The starting design was a 75-residue minibinder that laid two helices against a bacterial HTH hxlR-type domain-containing protein.

Target sequence: MRKQVVAATQVCPVEVAVAVLGGAWKLTVVKQLLGGRRRFGELGRLVGPVNPRVLTRQLRELEADGIVERTVYAEVPPRVEYSLTPLGSTLEPAVRWLDEWGAGYSREVSDEPG

Starting binder sequence: SDDDDDDDDDMSPVDKLSNVRNKMLVRLLGIRQEEKENGDGKKAKKEAKKPMKKLMKRQKKLMKKLEKEMAAAAQ

The predicted pose of the binder on its target:
């Protein structure tokens, strides 16, 4: 979708994953959208200490890469929701693996009791 | 190198977090790739231990800073 993602397909699979999921919040946004459709404000609260401008940029890039879909519902005021596309949903095993690996890694190297 | 440009004092906490998380992602995916090549990825895990711990400490500091900034903005 974005040119840097297309270029990464010519290098190696790791570069594709970083191009699509890299950045401050994209992996976390995808993780939260695995749980279903989310409004912008809800995503901001679930993702972490992200300001609205940054979250908007991250969502726009995910949308441009075909991972996230933005849907506007006709009501007053309009309701906007974000969800994973079919392609984006195929990321679930990778996101789960990364999340679970991180938890396991933290247990193995933890310097601080729980 | 490209990493030097990402760490200057003018870089926002969000941009610094992006760099940290990108470096973490590269290392995790590298462990995954070595698991495929060597069957368990034990060497890559060991070599990544110190760098990942450093990155995780930096991530924690950046997250606390962002939480403080967001709390201040909400007042």

Every structure and outcome described here was computed, and none was measured.

On the binder's first helix, Val14 touched target Val54, while Leu17, Ser18, Arg21 and Asn22 lined the target loop from Gly22 to Trp25. Further along, binder Leu25, Leu28, Leu29, Ile31 and Arg32 covered a hydrophobic patch of target Val14, Val18, Leu21, Trp97, Leu98 and Trp101. The second helix set Met52 and Met56 against target Tyr105, and gathered Met63, Leu66, Glu67 and Met70 around target Pro49. Each variant was made from, and compared with, the best design so far, called the reference. All replacements were in the binder.

## Variant 1: Asn22

Asn22, which rested on target Gly22 and hydrogen-bonded to the backbone of Gly23, was changed to Thr. The variant came out ahead in the prediction and became the reference. Thr22 kept the hydrogen bond but not the Gly22 contact, so the contacts did not explain the gain. A compact polar side chain may simply suit this glycine-rich loop.

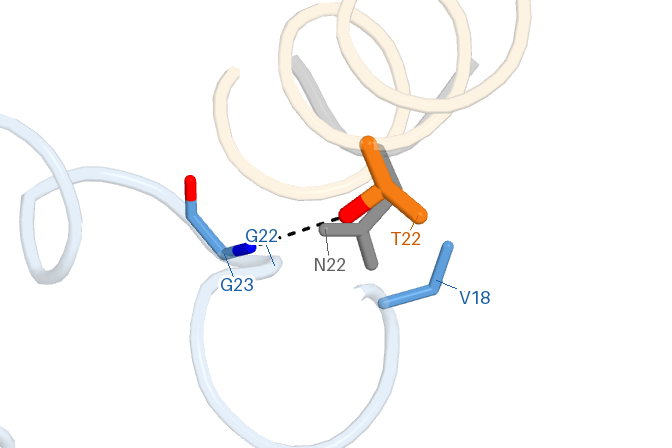
Asn22 to Thr, with the old side chain in gray, the new one in orange, and target Val18, Gly22 and Gly23 in blue. Throughout, dashed lines are the polar contacts of just the one model drawn; the description keeps to bonds found in a majority of the models.

## Variant 2: Arg21, Leu29, Lys45

The replacements were Arg21 to Lys, Leu29 to Ile and Lys45 to Met. Arg21 had hydrogen-bonded to the backbone of target Ala24, Leu29 had touched target Val14, and Lys45 had lain against target Trp101 with a salt bridge to Glu108. Binding was predicted to be far worse. The model could not place the binder reliably, though disturbing two polar anchors at once was a plausible cause.

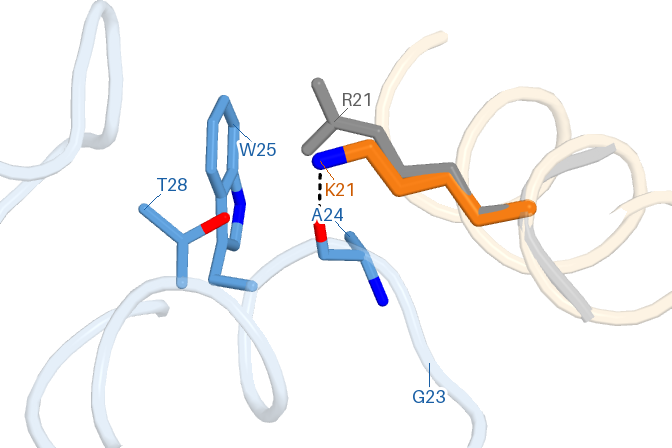
Arg21 to Lys beside target Gly23, Ala24, Trp25 and Thr28.

## Variant 3: Arg21, Arg32

Arg21 to Tyr altered the partner of target Ala24, and Arg32 to Pro a residue lying on target Trp97. By the model, this variant was much less likely to bind, and its position was uncertain. Proline lacks the backbone NH that a helix needs and may have distorted the first helix, although Tyr21 could also have contributed.

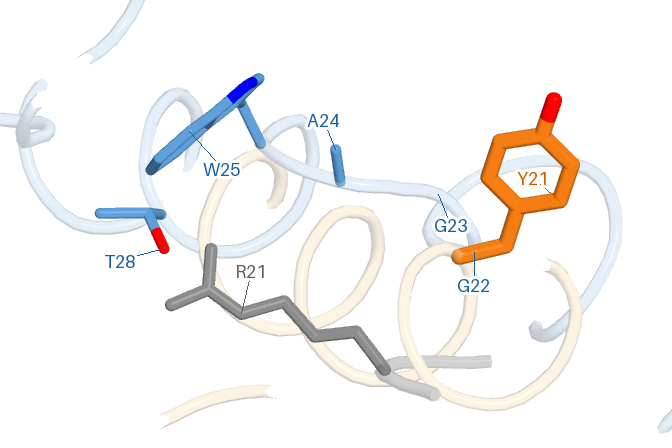
Arg21 to Tyr, laid onto the reference's pose, near target Gly22 to Trp25 and Thr28.

## Variant 4: Ser18, Leu28, Leu29

This variant combined Ser18 to Ala, Leu28 to Phe and Leu29 to His. On the target, the serine had touched Gly23 and Ala24, Leu28 had met Leu98 and Trp101, and Leu29 had met Val14. The set was expected to hurt binding badly, and no dependable arrangement emerged. Two rings, one of them polar, may have fitted the hydrophobic patch poorly.

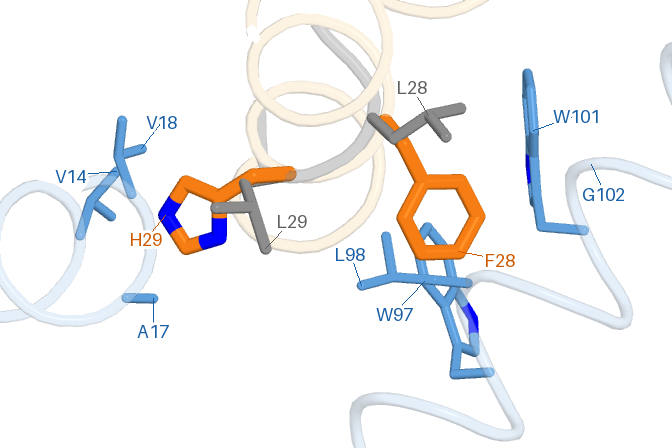
Leu28 to Phe and Leu29 to His, overlaid on the reference's pose, with target Val14, Val18, Leu98 and Trp101.

## Variant 5: Arg21, Lys45

Arg21 to Leu and Lys45 to Ile put branched hydrocarbons in place of the partners of target Ala24 and of target Trp101 and Glu108, respectively. The variant came out behind in the prediction. The binder sat differently, and neither new residue held a lasting contact. These side chains cannot form hydrogen bonds or salt bridges, which probably contributed to the shift.

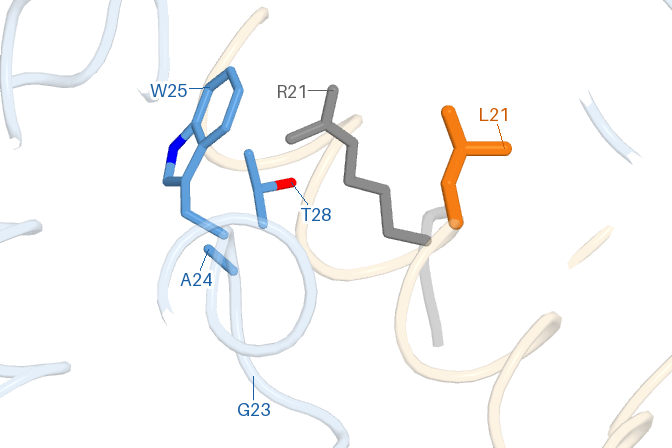
Arg21 to Leu with target Gly23, Ala24, Trp25 and Thr28.

## Variant 6: Val26, Met56

Val26 to His was paired with Met56 to Phe. The valine had touched target Val18, and the methionine target Tyr105. Together the replacements were predicted to strengthen binding, and both entered the reference.

His26 kept the Val18 contact and added a hydrogen bond to target Glu15, while Phe56 reached both Trp101 and Tyr105 of the target. Binder Thr22 picked up target Gly22, Leu29 moved from target Val14 to Ala17, and Met52 moved from target Tyr105 to Trp101. The backbone of binder Lys49 lost a hydrogen bond to Tyr105. The new polar bond, the aromatic packing or both could have supplied the gain.

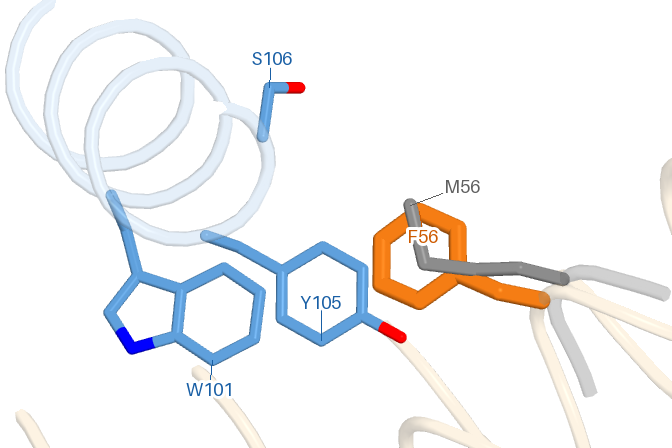
Met56 to Phe among target Trp101, Tyr105 and Ser106.

## Variant 7: Leu28

Leu28 to Gly removed a side chain that had rested on target Leu98 and Trp101. The design was predicted to bind far worse. Gly28 only grazed those residues and Trp97, although binder Leu29, Met52 and Lys53 gained contacts with target Val14, Tyr105 and Val109, respectively. In this sequence, those adjustments apparently did not make up for the missing leucine.

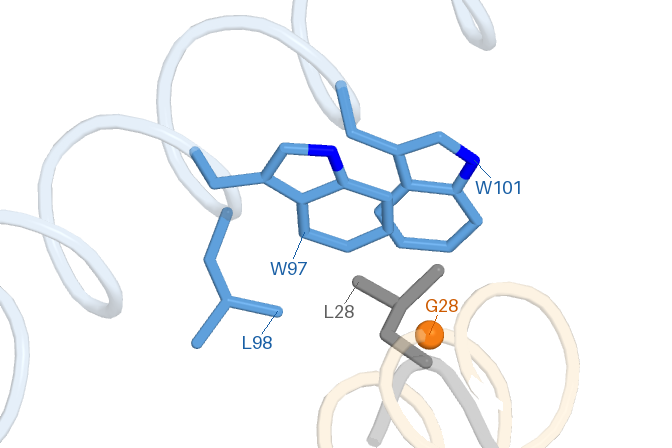
Leu28 to Gly opposite target Trp97, Leu98 and Trp101.

## Variant 8: Leu28, Gln33, Met70

Here Leu28 to Gly came with Gln33 to Ala and Met70 to Val. Besides the leucine's contacts with target Leu98 and Trp101, this involved those of Gln33 with target Val14 and of Met70 with target Pro49, Val50 and Asn51. The variant fell far behind in the prediction, without a trustworthy placement. Shortening three contacting side chains probably removed too much packing surface.

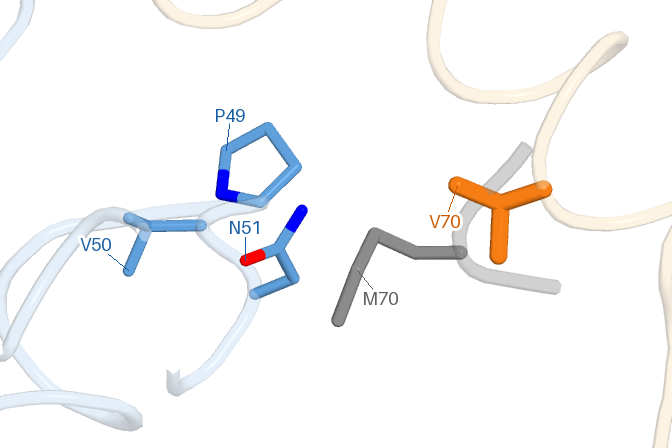
Met70 to Val, laid onto the reference's pose, beside target Pro49, Val50 and Asn51.

## Variant 9: Arg32, Glu67

Arg32 to Tyr and Glu67 to Ala changed residues lying on target Trp97 and Pro49, respectively. Predicted binding was essentially unchanged, and neither replacement was kept. Tyr32 touched target Ala94 as well as Trp97, and Ala67 still reached Pro49. Neither charge seemed essential, although opposing effects could have cancelled.

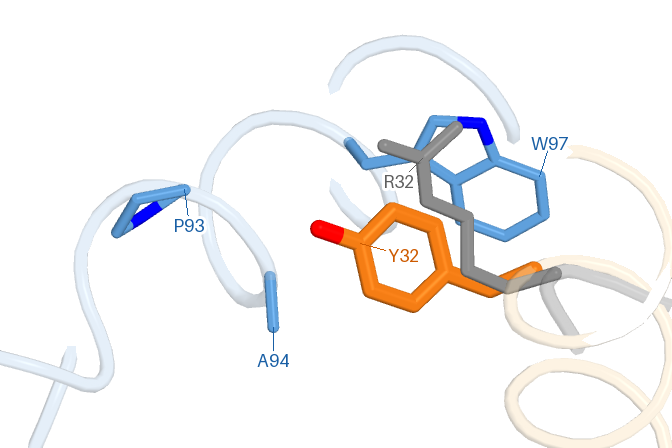
Arg32 to Tyr next to target Pro93, Ala94 and Trp97.

## Variant 10: Leu25, Met52

Leu25 to Trp enlarged a residue touching target Leu21 and Leu98, and Met52 to Tyr one touching target Trp101. The pair was predicted to weaken binding sharply. The modelled complex was too uncertain to interpret, but tryptophan may have been too bulky for the leucine's place between the target helices.

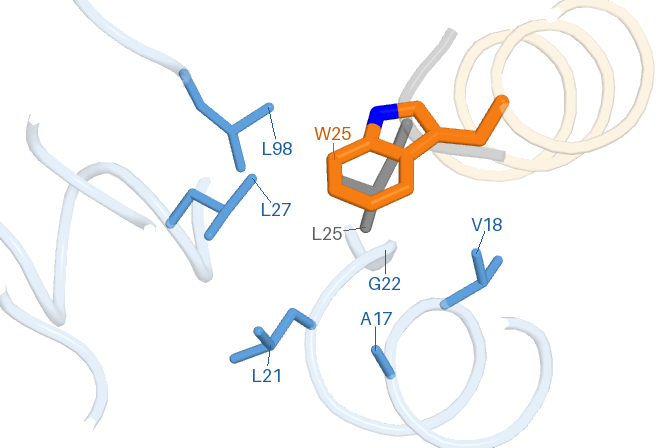
Leu25 to Trp among target Ala17, Val18, Leu21, Leu27 and Leu98.

## Variant 11: Ser18, Lys53, Phe56

The replacements were Ser18 to Glu, Lys53 to Met and Phe56 to Leu. On the target, the serine had touched Gly23 and Ala24, the lysine had formed a salt bridge with Glu112, and the phenylalanine had spanned Trp101 and Tyr105. The model judged binding much less likely.

Glu18 kept the loop contacts, Met53 only brushed target Tyr105 and Val109, and Leu56 held Tyr105 alone. Binder Ile31 and Met52 also lost target Trp97 and Trp101, respectively. Thinner packing on the tryptophans, the missing salt bridge or a charge beside the loop could each have mattered.

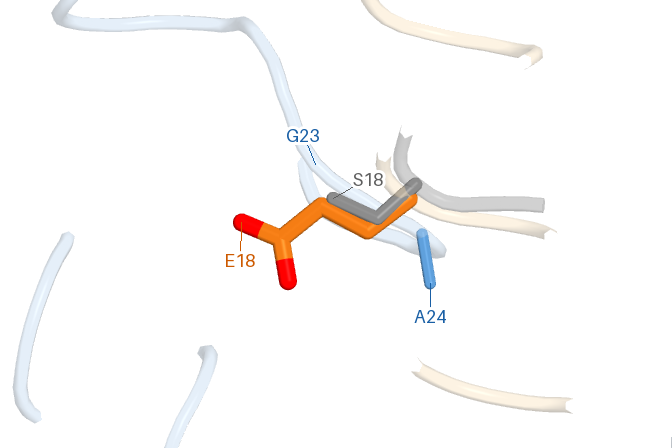
Ser18 to Glu beside target Gly23 and Ala24.

## Variant 12: Ser18, Met70

Ser18 to Gln lengthened the residue beside target Gly23 and Ala24, while Met70 to Lys charged the one on target Pro49, Val50 and Asn51. This was expected to hurt binding greatly. Gln18 retained both contacts, but Lys70 kept only Pro49. Lysine may have favored solvent over that loop, and glutamine may have been cramped in the serine's place.

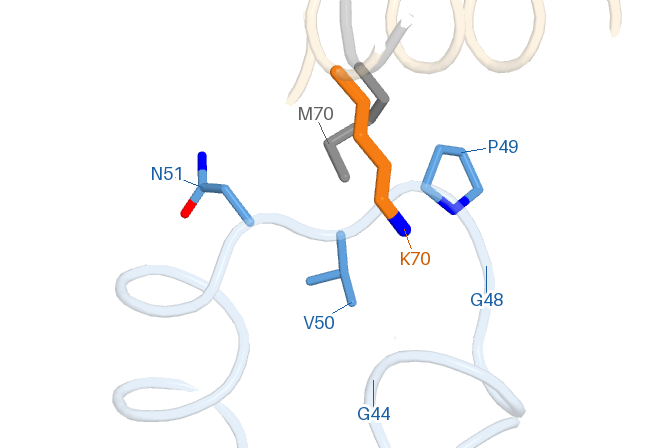
Met70 to Lys near target Pro49, Val50 and Asn51.

## Variant 13: Thr22, Glu35

Thr22 to Tyr accompanied Glu35 to Leu. The threonine had touched target Gly22 and hydrogen-bonded to the Gly23 backbone, and the glutamate had hydrogen-bonded to target Trp97. The prediction put this variant far behind.

Tyr22 spread over target Gln4, Val18, Gly22 and Gly23, hydrogen-bonding to Gln4 and the Gly22 backbone. Leu35 lay against Trp97, and binder Phe56 lost target Trp101. The tyrosine's wider reach was perhaps worth less than the two original hydrogen bonds and that aromatic contact.

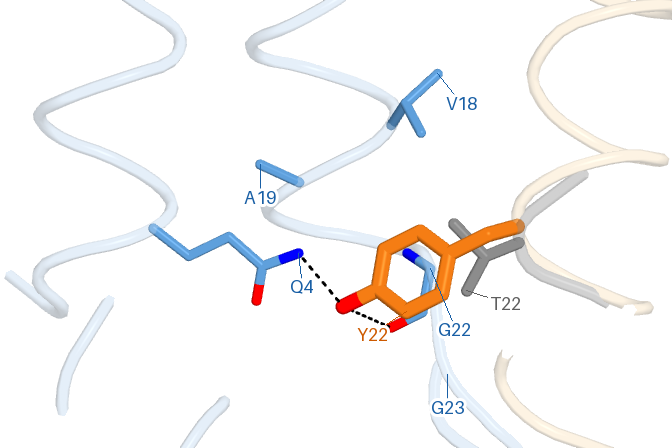
Thr22 to Tyr with target Gln4, Val18, Gly22 and Gly23.

## Variant 14: Ser18, Arg21, Leu66

Ser18 to Asn and Arg21 to Gly changed two residues facing the target loop at Ala24, and Leu66 to Arg changed one on target Pro49. The variant was predicted to bind much worse and had no well-defined position. Glycine could not supply the arginine's hydrogen bond, a likely cost, though the three effects were inseparable.

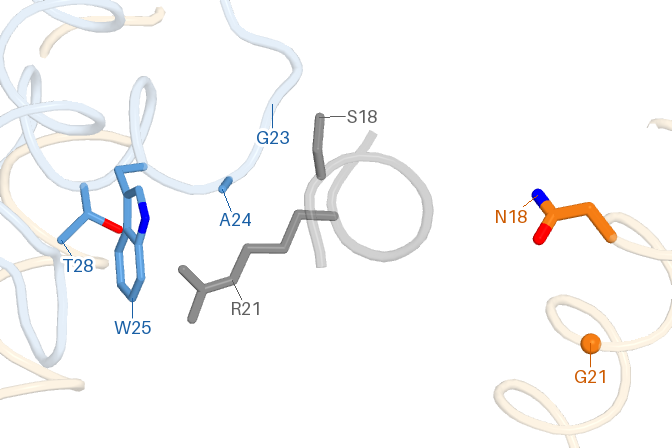
Ser18 to Asn and Arg21 to Gly, overlaid on the reference's pose, near target Gly23, Ala24 and Trp25.

## Variant 15: Arg32, Glu35, Met63

This variant carried Arg32 to Phe, Glu35 to Ile and Met63 to Phe. The first two positions had engaged target Trp97, Glu35 through a hydrogen bond, and Met63 had bridged target Trp25 and Pro49. A large weakening of binding was predicted.

Phe32 stayed on Trp97, Ile35 only skimmed target Trp101, and Phe63 kept Trp25 without Pro49. Binder Ile31 also lost Trp97, and Met52 traded Trp101 for target Tyr105. As in variant 13, the lost hydrogen bond to Trp97 was one possible cause among several.

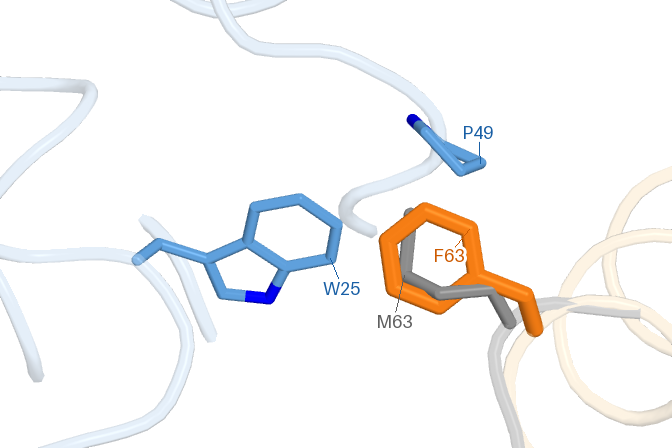
Met63 to Phe with target Trp25 and Pro49.

## Variant 16: Ser18, Arg32, Met52

Ser18 to Phe, Arg32 to Phe and Met52 to Trp placed rings at positions that had touched the target's Gly23 and Ala24, its Trp97 and its Trp101, respectively. Binding became far less likely by the model, which found no convincing fit. Crowding of the loop by Phe18 was a reasonable suspect, as was the bulk of Trp52.

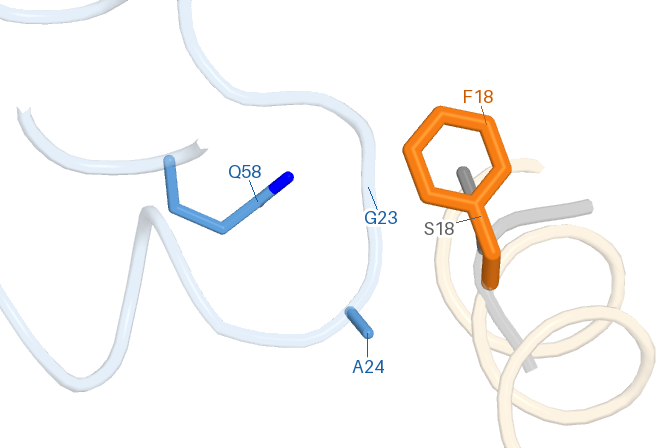
Ser18 to Phe near target Gly23, Ala24 and Gln58.

## Variant 17: Leu28, Gly30, Arg32

Leu28 to Gly, Gly30 to Thr and Arg32 to Tyr were made together. Leu28 had rested on target Leu98 and Trp101, Gly30 had made no consistent contact, and Arg32 had lain on target Trp97. The variant was predicted to bind better and became the reference.

Gly28 only grazed the patch, Thr30 just reached target Val14, and Tyr32 covered target Ala94 and Trp97. Binder Leu29 gained target Val18, Met52 gained target Tyr105, and Phe56 exchanged target Trp101 for Ser106. In earlier predictions Gly28 alone had hurt greatly and Tyr32 with Ala67 had been neutral, so the effects appeared to depend on context. Removing the glycine at position 30 may have offset the flexibility of a new one at 28, letting the helix settle differently.

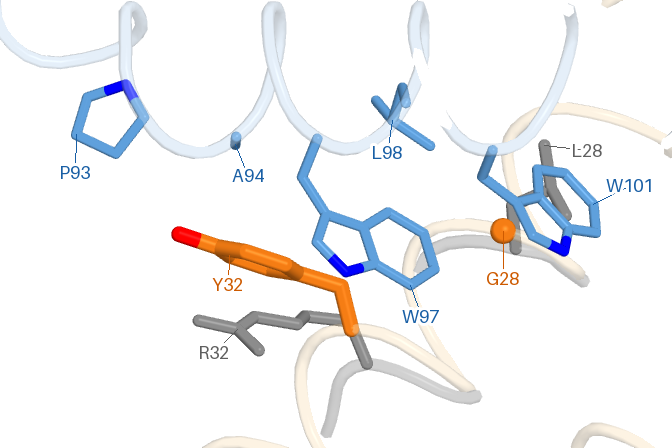
Leu28 to Gly and Arg32 to Tyr opposite target Ala94, Trp97, Leu98 and Trp101.

## Variant 18: Gly28

Gly28 to Val added a side chain where glycine had scarcely reached target Trp97, Leu98 and Trp101. The replacement was predicted to weaken binding and was not kept. Val28 packed against all three and binder Leu25 regained Leu98, but Leu29 lost target Val18 and Phe56 lost target Ser106. Filling the space may have disturbed how this particular sequence seated its helices.

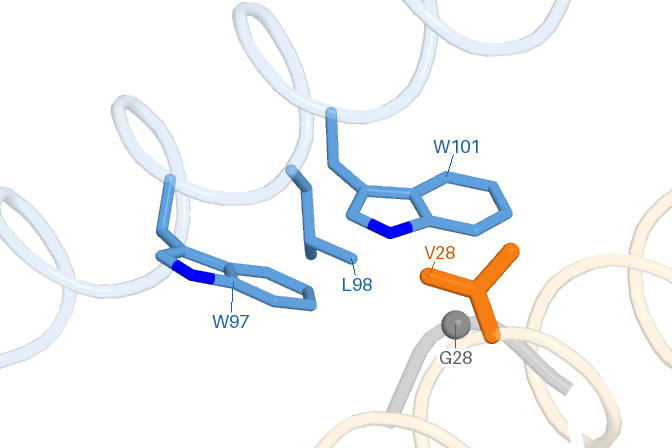
Gly28 to Val facing target Trp97, Leu98 and Trp101.

## The final design and what the target wants

Variant 17 was the best design, far ahead of the start in the prediction and with a confidently modelled interface. It carried Asn22 to Thr, Val26 to His, Leu28 to Gly, Gly30 to Thr, Arg32 to Tyr and Met56 to Phe.

Final binder sequence: SDDDDDDDDDMSPVDKLSNVRTKMLHRGLTIYQEEKENGDGKKAKKEAKKPMKKLFKRQKKLMKKLEKEMAAAAQ

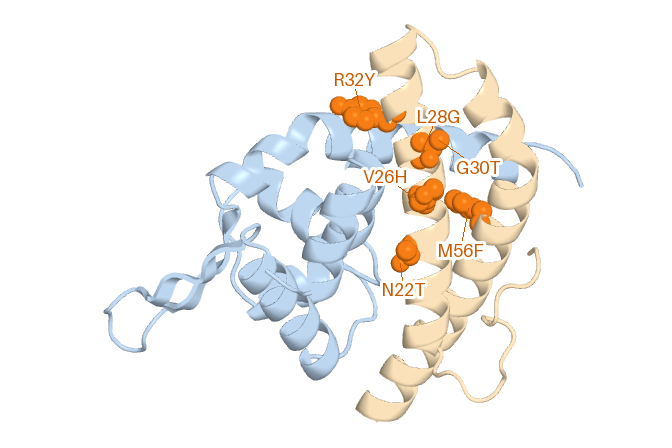
The final complex, with the target in pale blue, the binder in pale orange and the side chains that differ from the start as orange spheres.

Along the target loop from Gly22 to Trp25, the predictions favored a small Ser18 on the binder, with Arg21 and a compact Thr22 hydrogen-bonding to the target backbone. Over the hydrophobic patch they favored aliphatic Leu25, Leu29 and Ile31, bordered by His26 and Glu35 as hydrogen-bond partners for target Glu15 and Trp97. Binder Tyr32, Met52 and Phe56 suited the target's aromatic Trp97, Trp101 and Tyr105, and flexible, nonpolar Met63 and Met70 suited the loop around target Pro49.

The predictions disfavored variants that replaced binder Ser18, Arg21, Glu35 or Met70, put large rings at positions 22, 25 or 52, or introduced proline into the first helix. Those changes all came in combinations, so their individual costs remained uncertain. Glycine at position 28 was favored only alongside Thr30 and Tyr32, making those three best treated as a set.